Nanobody swaps against a Ponticaulis response regulatory domain-containing protein

The target is a response regulatory domain-containing protein from Ponticaulis, possibly just one domain of it: MTGPFSGHALLVEDNTIIALDVADMLESMGAAQVHVANNCDEAMDILNNHPIAYAVVDVMLDGQTCEPVALSLSQQAIPFIYASGMNELQASLPEAPNVTKPYSPDALLSALENSIRRGWDLKPA

The starting nanobody, numbered sequentially rather than by an antibody scheme: QVQLVETGGGLVQPGGSLRLSCTASGFTDDIVTMTWYRQAPGKQRELVAVINLNFDLTNYTDSVRGRFTISRDNTKNMVYLQMNSLKPEDTAVYYCNVNNGSSWGQGTQVTVSS

Structure prediction before any mutation:
Amino acid sequence: MTGPFSGHALLVEDNTIIALDVADMLESMGAAQVHVANNCDEAMDILNNHPIAYAVVDVMLDGQTCEPVALSLSQQAIPFIYASGMNELQASLPEAPNVTKPYSPDALLSALENSIRRGWDLKPA
Amino acid sequence: QVQLVETGGGLVQPGGSLRLSCTASGFTDDIVTMTWYRQAPGKQRELVAVINLNFDLTNYTDSVRGRFTISRDNTKNMVYLQMNSLKPEDTAVYYCNVNNGSSWGQGTQVTVSS
Repeated sequence: MTGPFSGHALLVEDNTIIALDVADMLESMGAAQVHVANNCDEAMDILNNHPIAYAVVDVMLDGQTCEPVALSLSQQAIPFIYASGMNELQASLPEAPNVTKPYSPDALLSALENSIRRGWDLKPA
Repeated sequence: QVQLVETGGGLVQPGGSLRLSCTASGFTDDIVTMTWYRQAPGKQRELVAVINLNFDLTNYTDSVRGRFTISRDNTKNMVYLQMNSLKPEDTAVYYCNVNNGSSWGQGTQVTVSS
């Protein structure tokens, strides 16, 4: 059965090993192309130049949140999830499901499925 | 080759309604999002409403939430903006856009005045 997570995915992740692993997970779920950004500026460039269907956003890159990317995704109605360590979510970020690192493919898929449901509330980390 | 055509603008009194249409053609990639922007004279273009065509998710800028509704037809290439309870500050040229891209149409003028 073809899942809804086809098309172009944006993955914002500065750890190369994690990025490769998550990109493989997304490809296995049906992504036609996974665009990896290692920082927020690259993520914004990708978002502005490619038809991104959904995203996985590491909350903390280089000690800072990637808030502009999250705001742009939310404003564009592009479903996305946060990938975080424990206690990294901030109230100022747009609401979206979270998956806590380290995470399994099942956890990733479940969070992405929640991202397309209206009214899903984020739980405090 | 890529064409964006906005229609449905006009002159309307405060409190009135208009329905804008956007037709997109000539795109080779999947159309994932379609967005309405507006630009008033002397101001920067601003986002108004967006629809994600894969998931039927929508979002709106705060100033229009509850008054404007974005929707689509059965194809992914055409969207509408139903504008109710129009206010003078809604006066602008309205543009649609695909995939947050760089292609723009001519826009359609909406003027809200007594």

All structures and binding outcomes here come from computer prediction, not from measurement.

Step 1 is V50A in CDR2, where the valine rests against the target's Gln76 and Ala77. Predicted binding is greatly improved, and this becomes the current lead. Ala50 keeps the Gln76 contact, while binder Thr33 and Leu47 now reach target Ile78 and Gln75. The smaller side chain probably lets the surfaces settle closer.

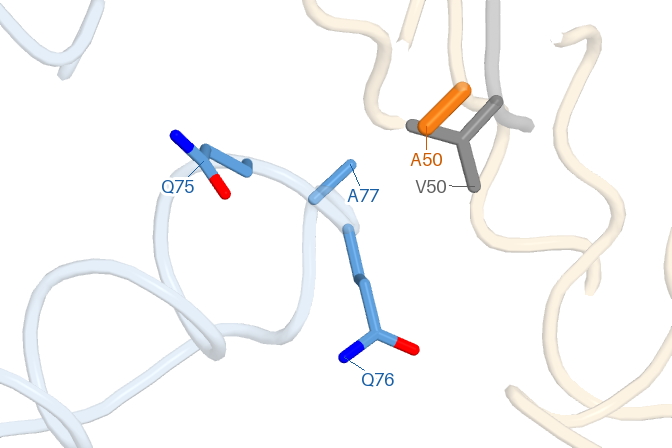
V50A beside target Gln75, Gln76 and Ala77, with the old side chain gray, the new one orange and the target blue. Throughout, dashed lines are the polar contacts of just the one model drawn; the description keeps to bonds found in a majority of the models.

Step 2 pairs T35S in CDR1 with N54F in CDR2. Thr35 has no consistent contact, and Asn54 only grazes target Ala53. The variant is predicted to bind more tightly, so both swaps stay. Ser35 brushes target Gln76, Phe54 covers target Gly7 and Ala53, and binder Asp30 and Phe55 gain contacts. A ring plausibly suits those small residues, though the step doesn't separate the two swaps.

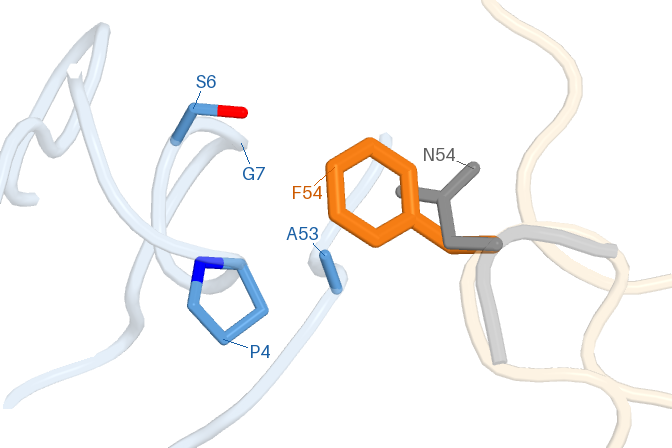
N54F near target Gly7 and Ala53.

Step 3 tries A50G and N59T, both in CDR2. Ala50 touches target Gln76, and Asn59 hydrogen-bonds to the backbone of target Ser74. Predicted binding drops sharply. Gly50 and Thr59 manage only contact with target Ala77, and binder Tyr37 loses its hydrogen bond to Gln76. Either swap could be responsible.

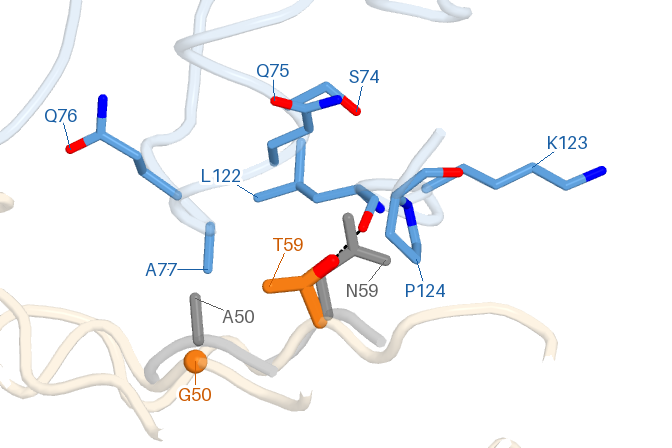
A50G and N59T near target Ser74, Gln76 and Ala77.

Step 4 combines N52M and N59R, replacing CDR2 asparagines that bond to the target backbone at Ala77 and Ser74. This version is predicted to bind far more weakly. No reliable pose emerges, but longer side chains would probably struggle to make those close bonds.

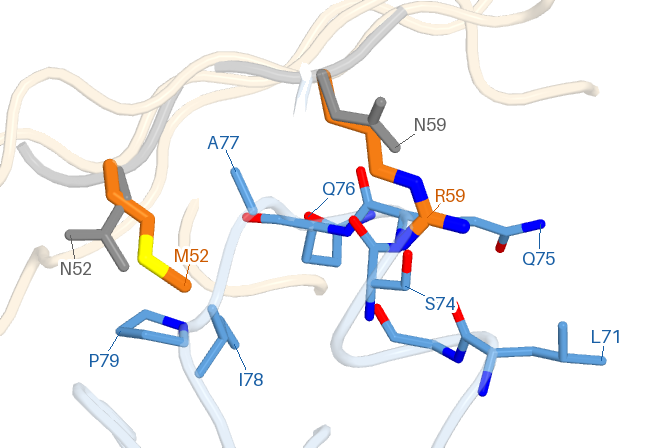
N52M and N59R overlaid on the lead's pose, near target Ser74 and Ala77.

In step 5, N52R comes with T58D. Asn52 bonds to target Ala77, while Thr58 in CDR2 skims target Ala77 and Asp121. Predicted binding is greatly reduced, and the model cannot place the binder with confidence. Arginine may be too bulky, and Asp58 might repel the target's Asp121.

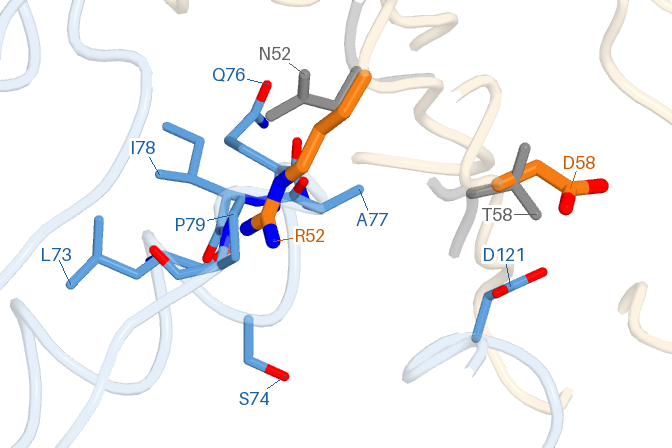
N52R and T58D overlaid on the lead's pose, near target Ala77 and Asp121.

Step 6, F54D, replaces the ring lying over target Gly7 and Ala53. The result is weaker predicted binding. Asp54 hardly reaches Ala53, and binder Phe55 loses target Ala53 and Tyr54. This single swap suggests that the ring both covers the patch and supports its neighbor.

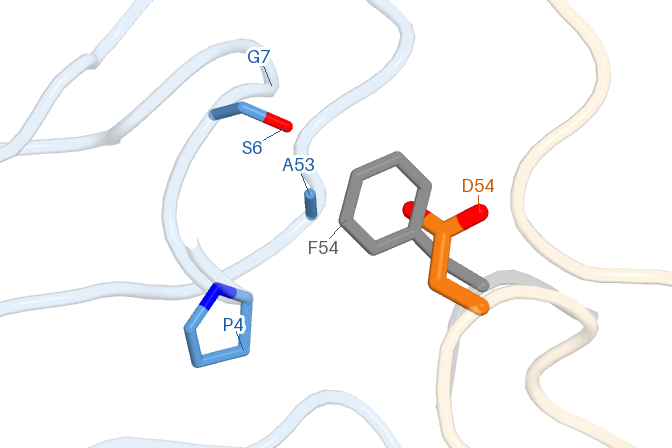
F54D near target Gly7 and Ala53.

Step 7 makes V32I and N52H. Val32 in CDR1 sits against target Pro51 and Ala53, and Asn52 bonds to Ala77. Predicted binding falls a long way. Ile32 loses Pro51, His52 bonds to the backbone of target Ala53 instead, and both CDR2 phenylalanines shed contacts. The new bond may come at the price of shifting the loop.

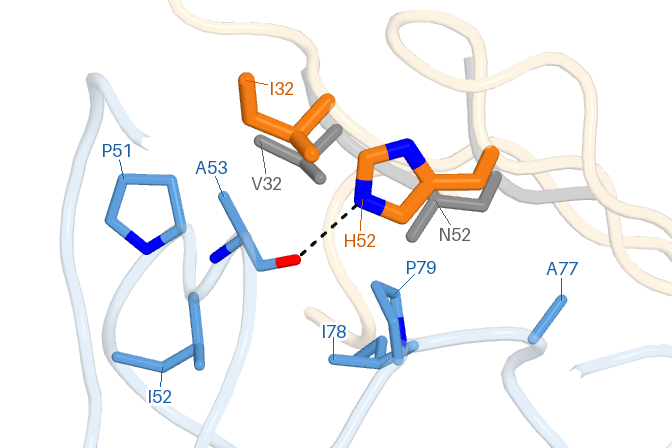
V32I and N52H near target Pro51, Ala53 and Ala77.

Step 8 joins N52M to N99S, changing the Ala77 bonding partner and a CDR3 residue that touches target Pro51. The pair is predicted to bind much more weakly, with no dependable pose. Methionine cannot supply asparagine's hydrogen bond, although Ser99 may also contribute.

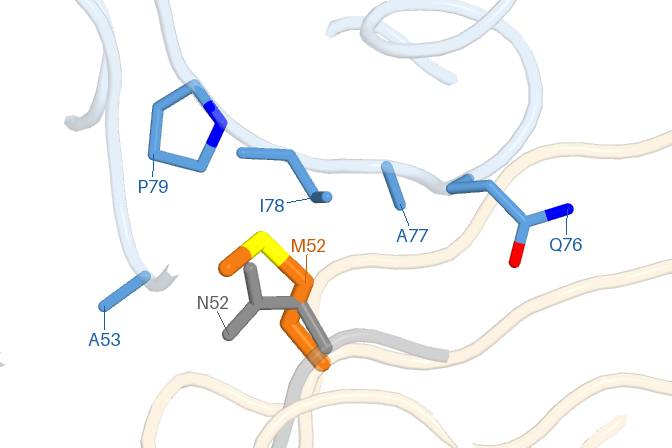
N52M overlaid on the lead's pose, near target Ala77.

Step 9 is F54Y with N100S. Phe54 covers target Gly7 and Ala53, while Asn100 in CDR3 bonds to target Asn48 and Ser72 and touches Gln76. Predicted binding is reduced. The tyrosine keeps the ring's contacts, but Ser100 trades its former bonds for one to Gln76. Serine may be too short, though the added tyrosine hydroxyl could also matter.

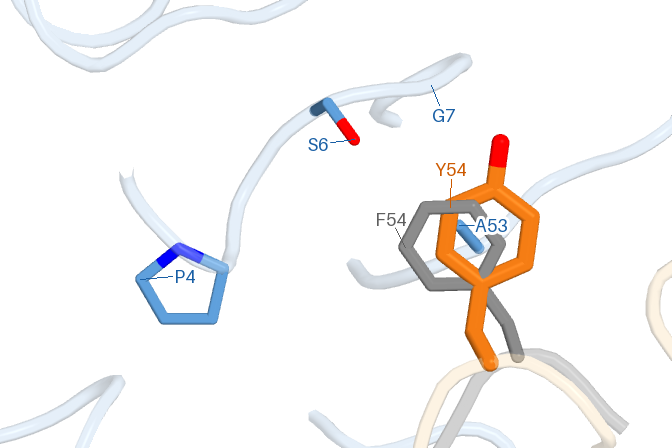
F54Y near target Gly7 and Ala53.

Step 10 brings D30Y and L57A. Asp30 in CDR1 touches target Pro51, and Leu57 in CDR2 nestles against target Pro79, Ile116 and Trp120. Binding is predicted to be far weaker, and the pose becomes uncertain. Alanine probably leaves that hydrophobic patch underfilled, but Tyr30's effect is unknown.

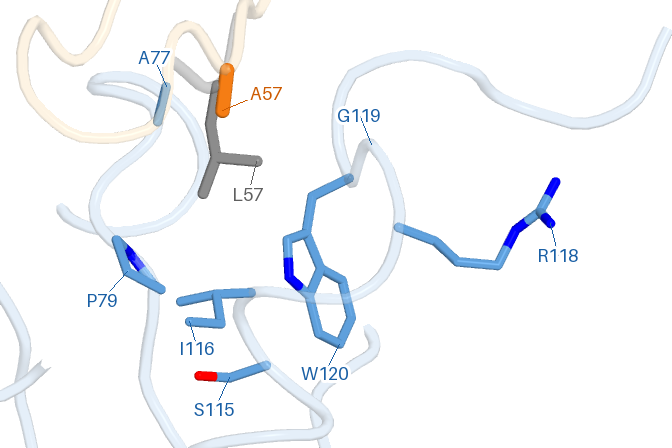
L57A overlaid on the lead's pose, near target Pro79, Ile116 and Trp120.

Step 11 changes CDR1 with D30N and T33I, at residues touching target Pro51 and Ile78 respectively. The variant is predicted to bind more weakly. Both replacements keep the same partners, so the contacts don't explain the loss.

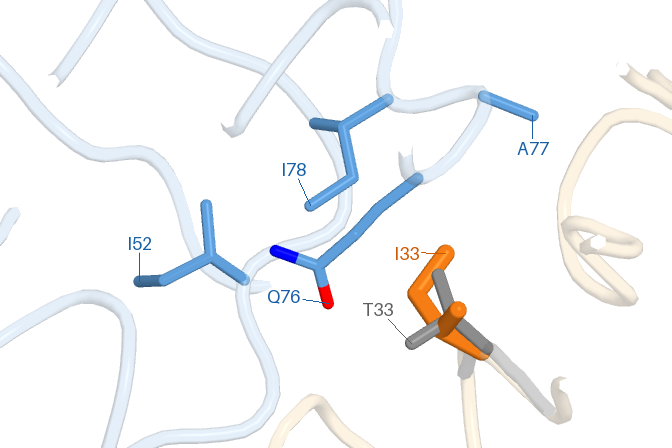
T33I near target Ile78.

Step 12 is N59Q alone, lengthening the amide that bonds to target Ser74. Predicted binding suffers badly. Gln59 merely brushes target Ser74, Gln75 and Ala77, and binder Thr33 loses Ile78. One extra methylene apparently puts the amide out of position.

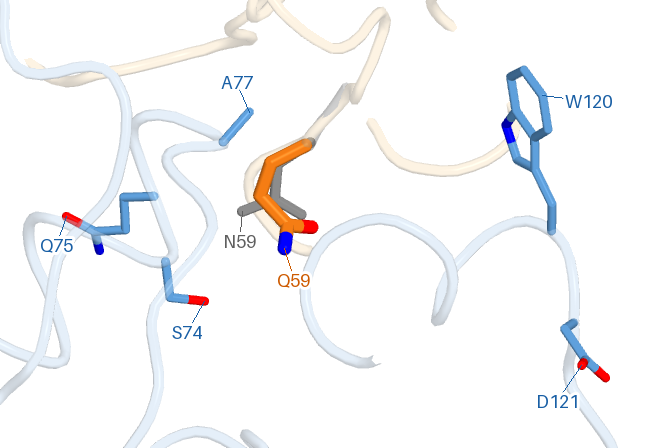
N59Q near target Ser74, Gln75 and Ala77.

Step 13 makes V32I by itself, where valine meets target Pro51 and Ala53. Predicted binding is reduced. Ile32 keeps Pro51 but exchanges Ala53 for target Ile52, and binder Asn99 loses Pro51. There seems to be little spare room here.

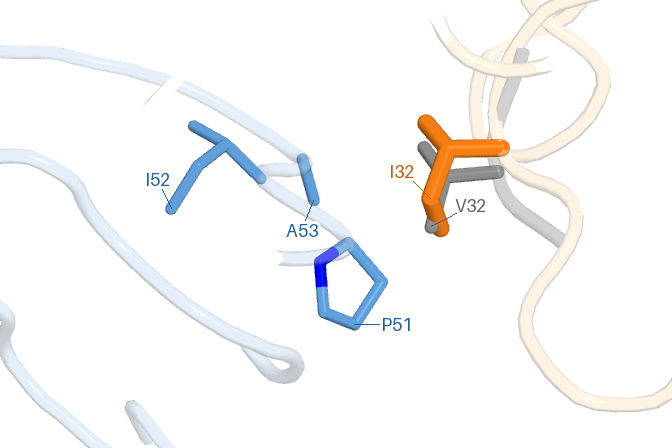
V32I near target Pro51, Ile52 and Ala53.

Step 14 couples T58R with N59Q, altering the light contact with target Ala77 and Asp121 and the bond to Ser74. Far weaker binding is predicted. Arg58 only grazes target Trp120 and forms no salt bridge with Asp121, while Gln59 lies against Ala77 and Trp120 without a backbone bond. Given step 12, N59Q alone could account for this.

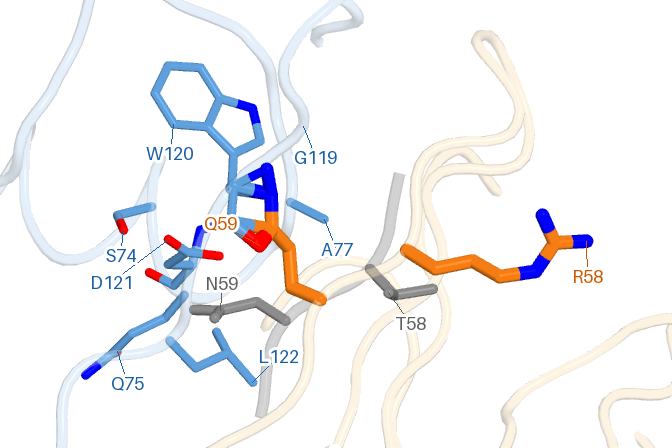
T58R and N59Q near target Ala77, Trp120 and Asp121.

Step 15 uses L57G and N99K. Leu57 fills the target's Pro79, Ile116 and Trp120 patch, and Asn99 touches Pro51. Predicted binding is heavily reduced, with no trustworthy pose. Removing leucine's side chain is a plausible cause, but the lysine may share the blame.

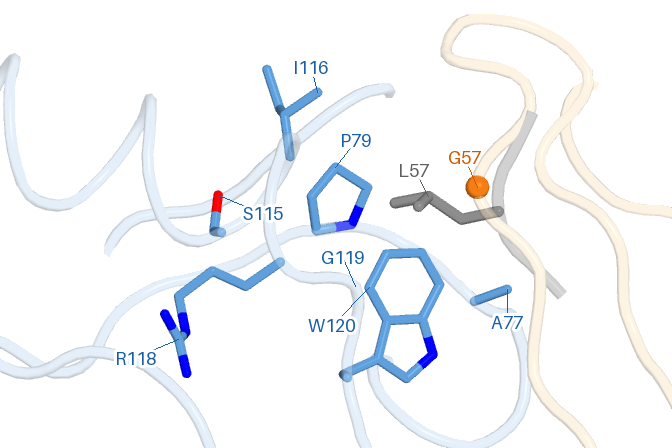
L57G overlaid on the lead's pose, near target Pro79, Ile116 and Trp120.

Step 16 puts N52V and N59D at the asparagines bonded to target Ala77 and Ser74. The design is predicted to bind much more weakly and has no clear placement. Neither new side chain can normally donate a hydrogen bond to a backbone carbonyl, which may be why.

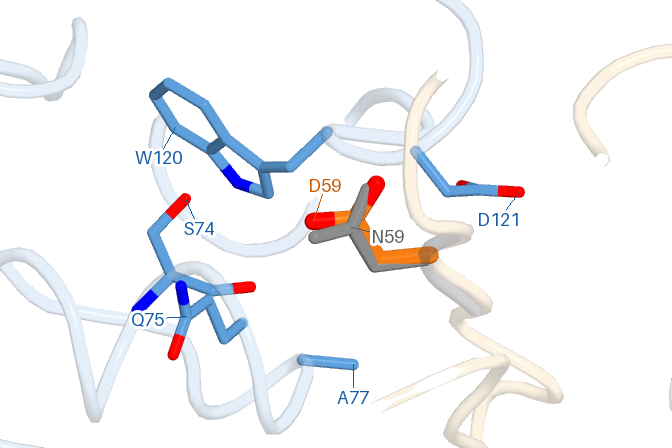
N59D overlaid on the lead's pose, near target Ser74.

Step 17 combines A50V and N100R. Ala50 touches target Gln76, as does Asn100, which also bonds to Asn48 and Ser72. Predicted binding declines. Both new residues keep those contacts, yet binder Thr33, Tyr37 and Asn99 lose theirs with target Ile78, Gln76 and Pro51. In light of step 1, valine is probably holding the surfaces apart again.

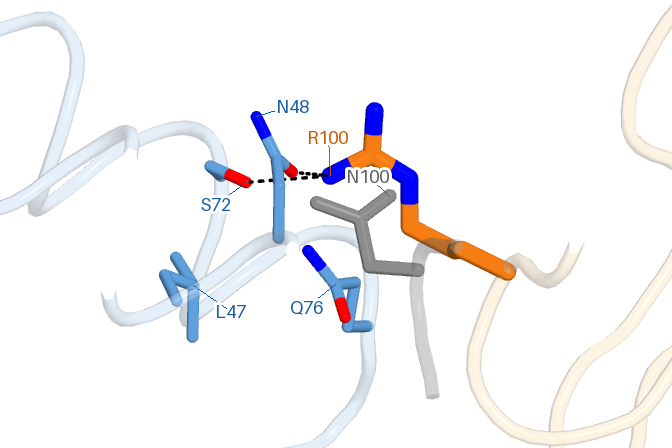
N100R near target Asn48, Ser72 and Gln76.

Step 18 is T58I with N100Q. Thr58 skims target Ala77 and Asp121, and Asn100 bonds to Asn48 and Ser72. Predicted binding is improved, making this the current lead. Ile58 lies against target Asp121 and Lys123 and forms a backbone-to-backbone bond with Asp121, while Gln100 bonds to the backbone of target Leu47. Binder Asp56 also reaches Lys123, and Asn59 moves its backbone bond from Ser74 to Gln75. Closer pairing with the target's tail may help, but neither swap is tested alone.

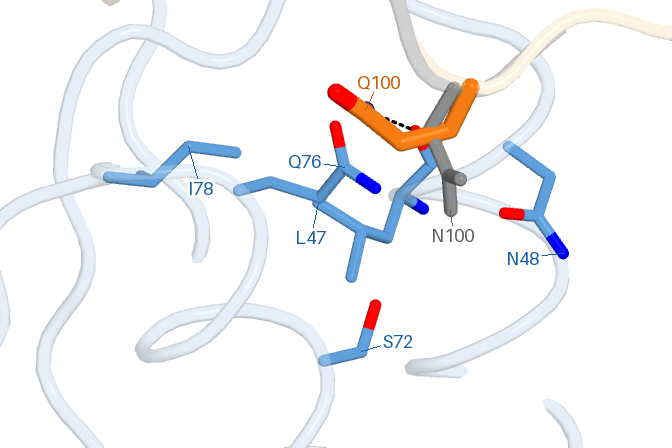
N100Q near target Leu47, Asn48 and Gln76.

Step 19 tries F55Y and L57G in CDR2. Phe55 spans target Pro4, Phe5, Ala53, Tyr54, Pro79 and Ile116, and Leu57 touches Pro79, Ile116 and Trp120. Predicted binding is greatly reduced. Tyr55 bonds to the Pro4 backbone but loses target Phe5 and Tyr54, Gly57 leaves the hydrophobic patch, and Ile58 lets go of Asp121. Contacts gained elsewhere don't appear to make up for the lost packing.

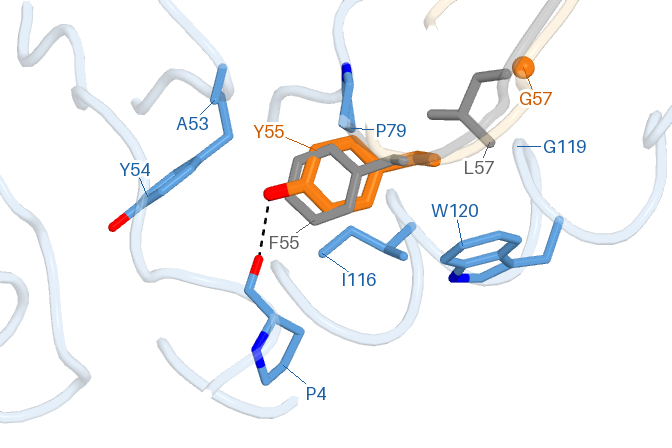
F55Y and L57G near target Pro4, Pro79, Ile116 and Trp120.

The best design overall comes from step 18 and carries T35S, V50A, N54F, T58I and N100Q. It has a confidently modelled interface and is predicted to bind far more tightly than the start.

Its sequence is: QVQLVETGGGLVQPGGSLRLSCTASGFTDDIVTMSWYRQAPGKQRELVAAINLFFDLINYTDSVRGRFTISRDNTKNMVYLQMNSLKPEDTAVYYCNVNQGSSWGQGTQVTVSS

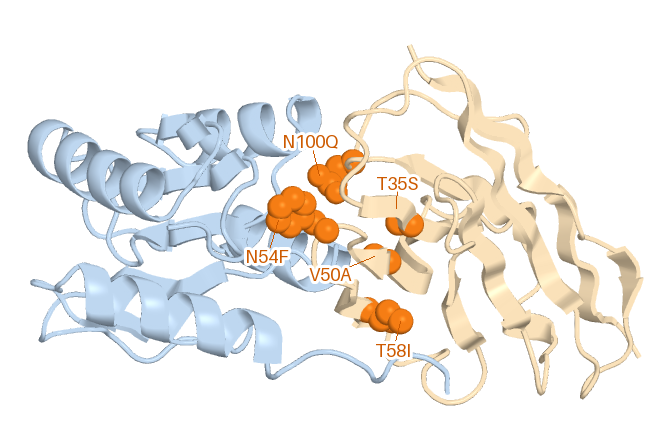
The final complex, with the target pale blue, the binder pale orange and side chains that differ from the start as orange spheres.

Against this target, the predictions favor a hydrophobic CDR2 with closely fitted hydrogen bonds alongside it. Binder Phe54 covers target Gly7 and Ala53, while Phe55 and Leu57 fill the patch around Pro79 and Ile116. Asparagines at binder positions 52 and 59 bond to the target backbone at Ala77 and Gln75. Modest size is favored nearby, with Ala50 against target Gln76 and Val32 against Pro51. Ile58 and Gln100 are favored as a pair, reaching the target's Asp121 and Leu47 regions. The framework contributes too, with Tyr37 bonding to target Gln76, and Tyr60 and Arg65 holding Asp121 through a hydrogen bond and a salt bridge.

The predictions argue against enlarging binder positions 32, 50 or 59, or putting aspartate at 54. Every variant that replaces Asn52 or shrinks Leu57 is also predicted to bind much more weakly, although those swaps always come with a second one.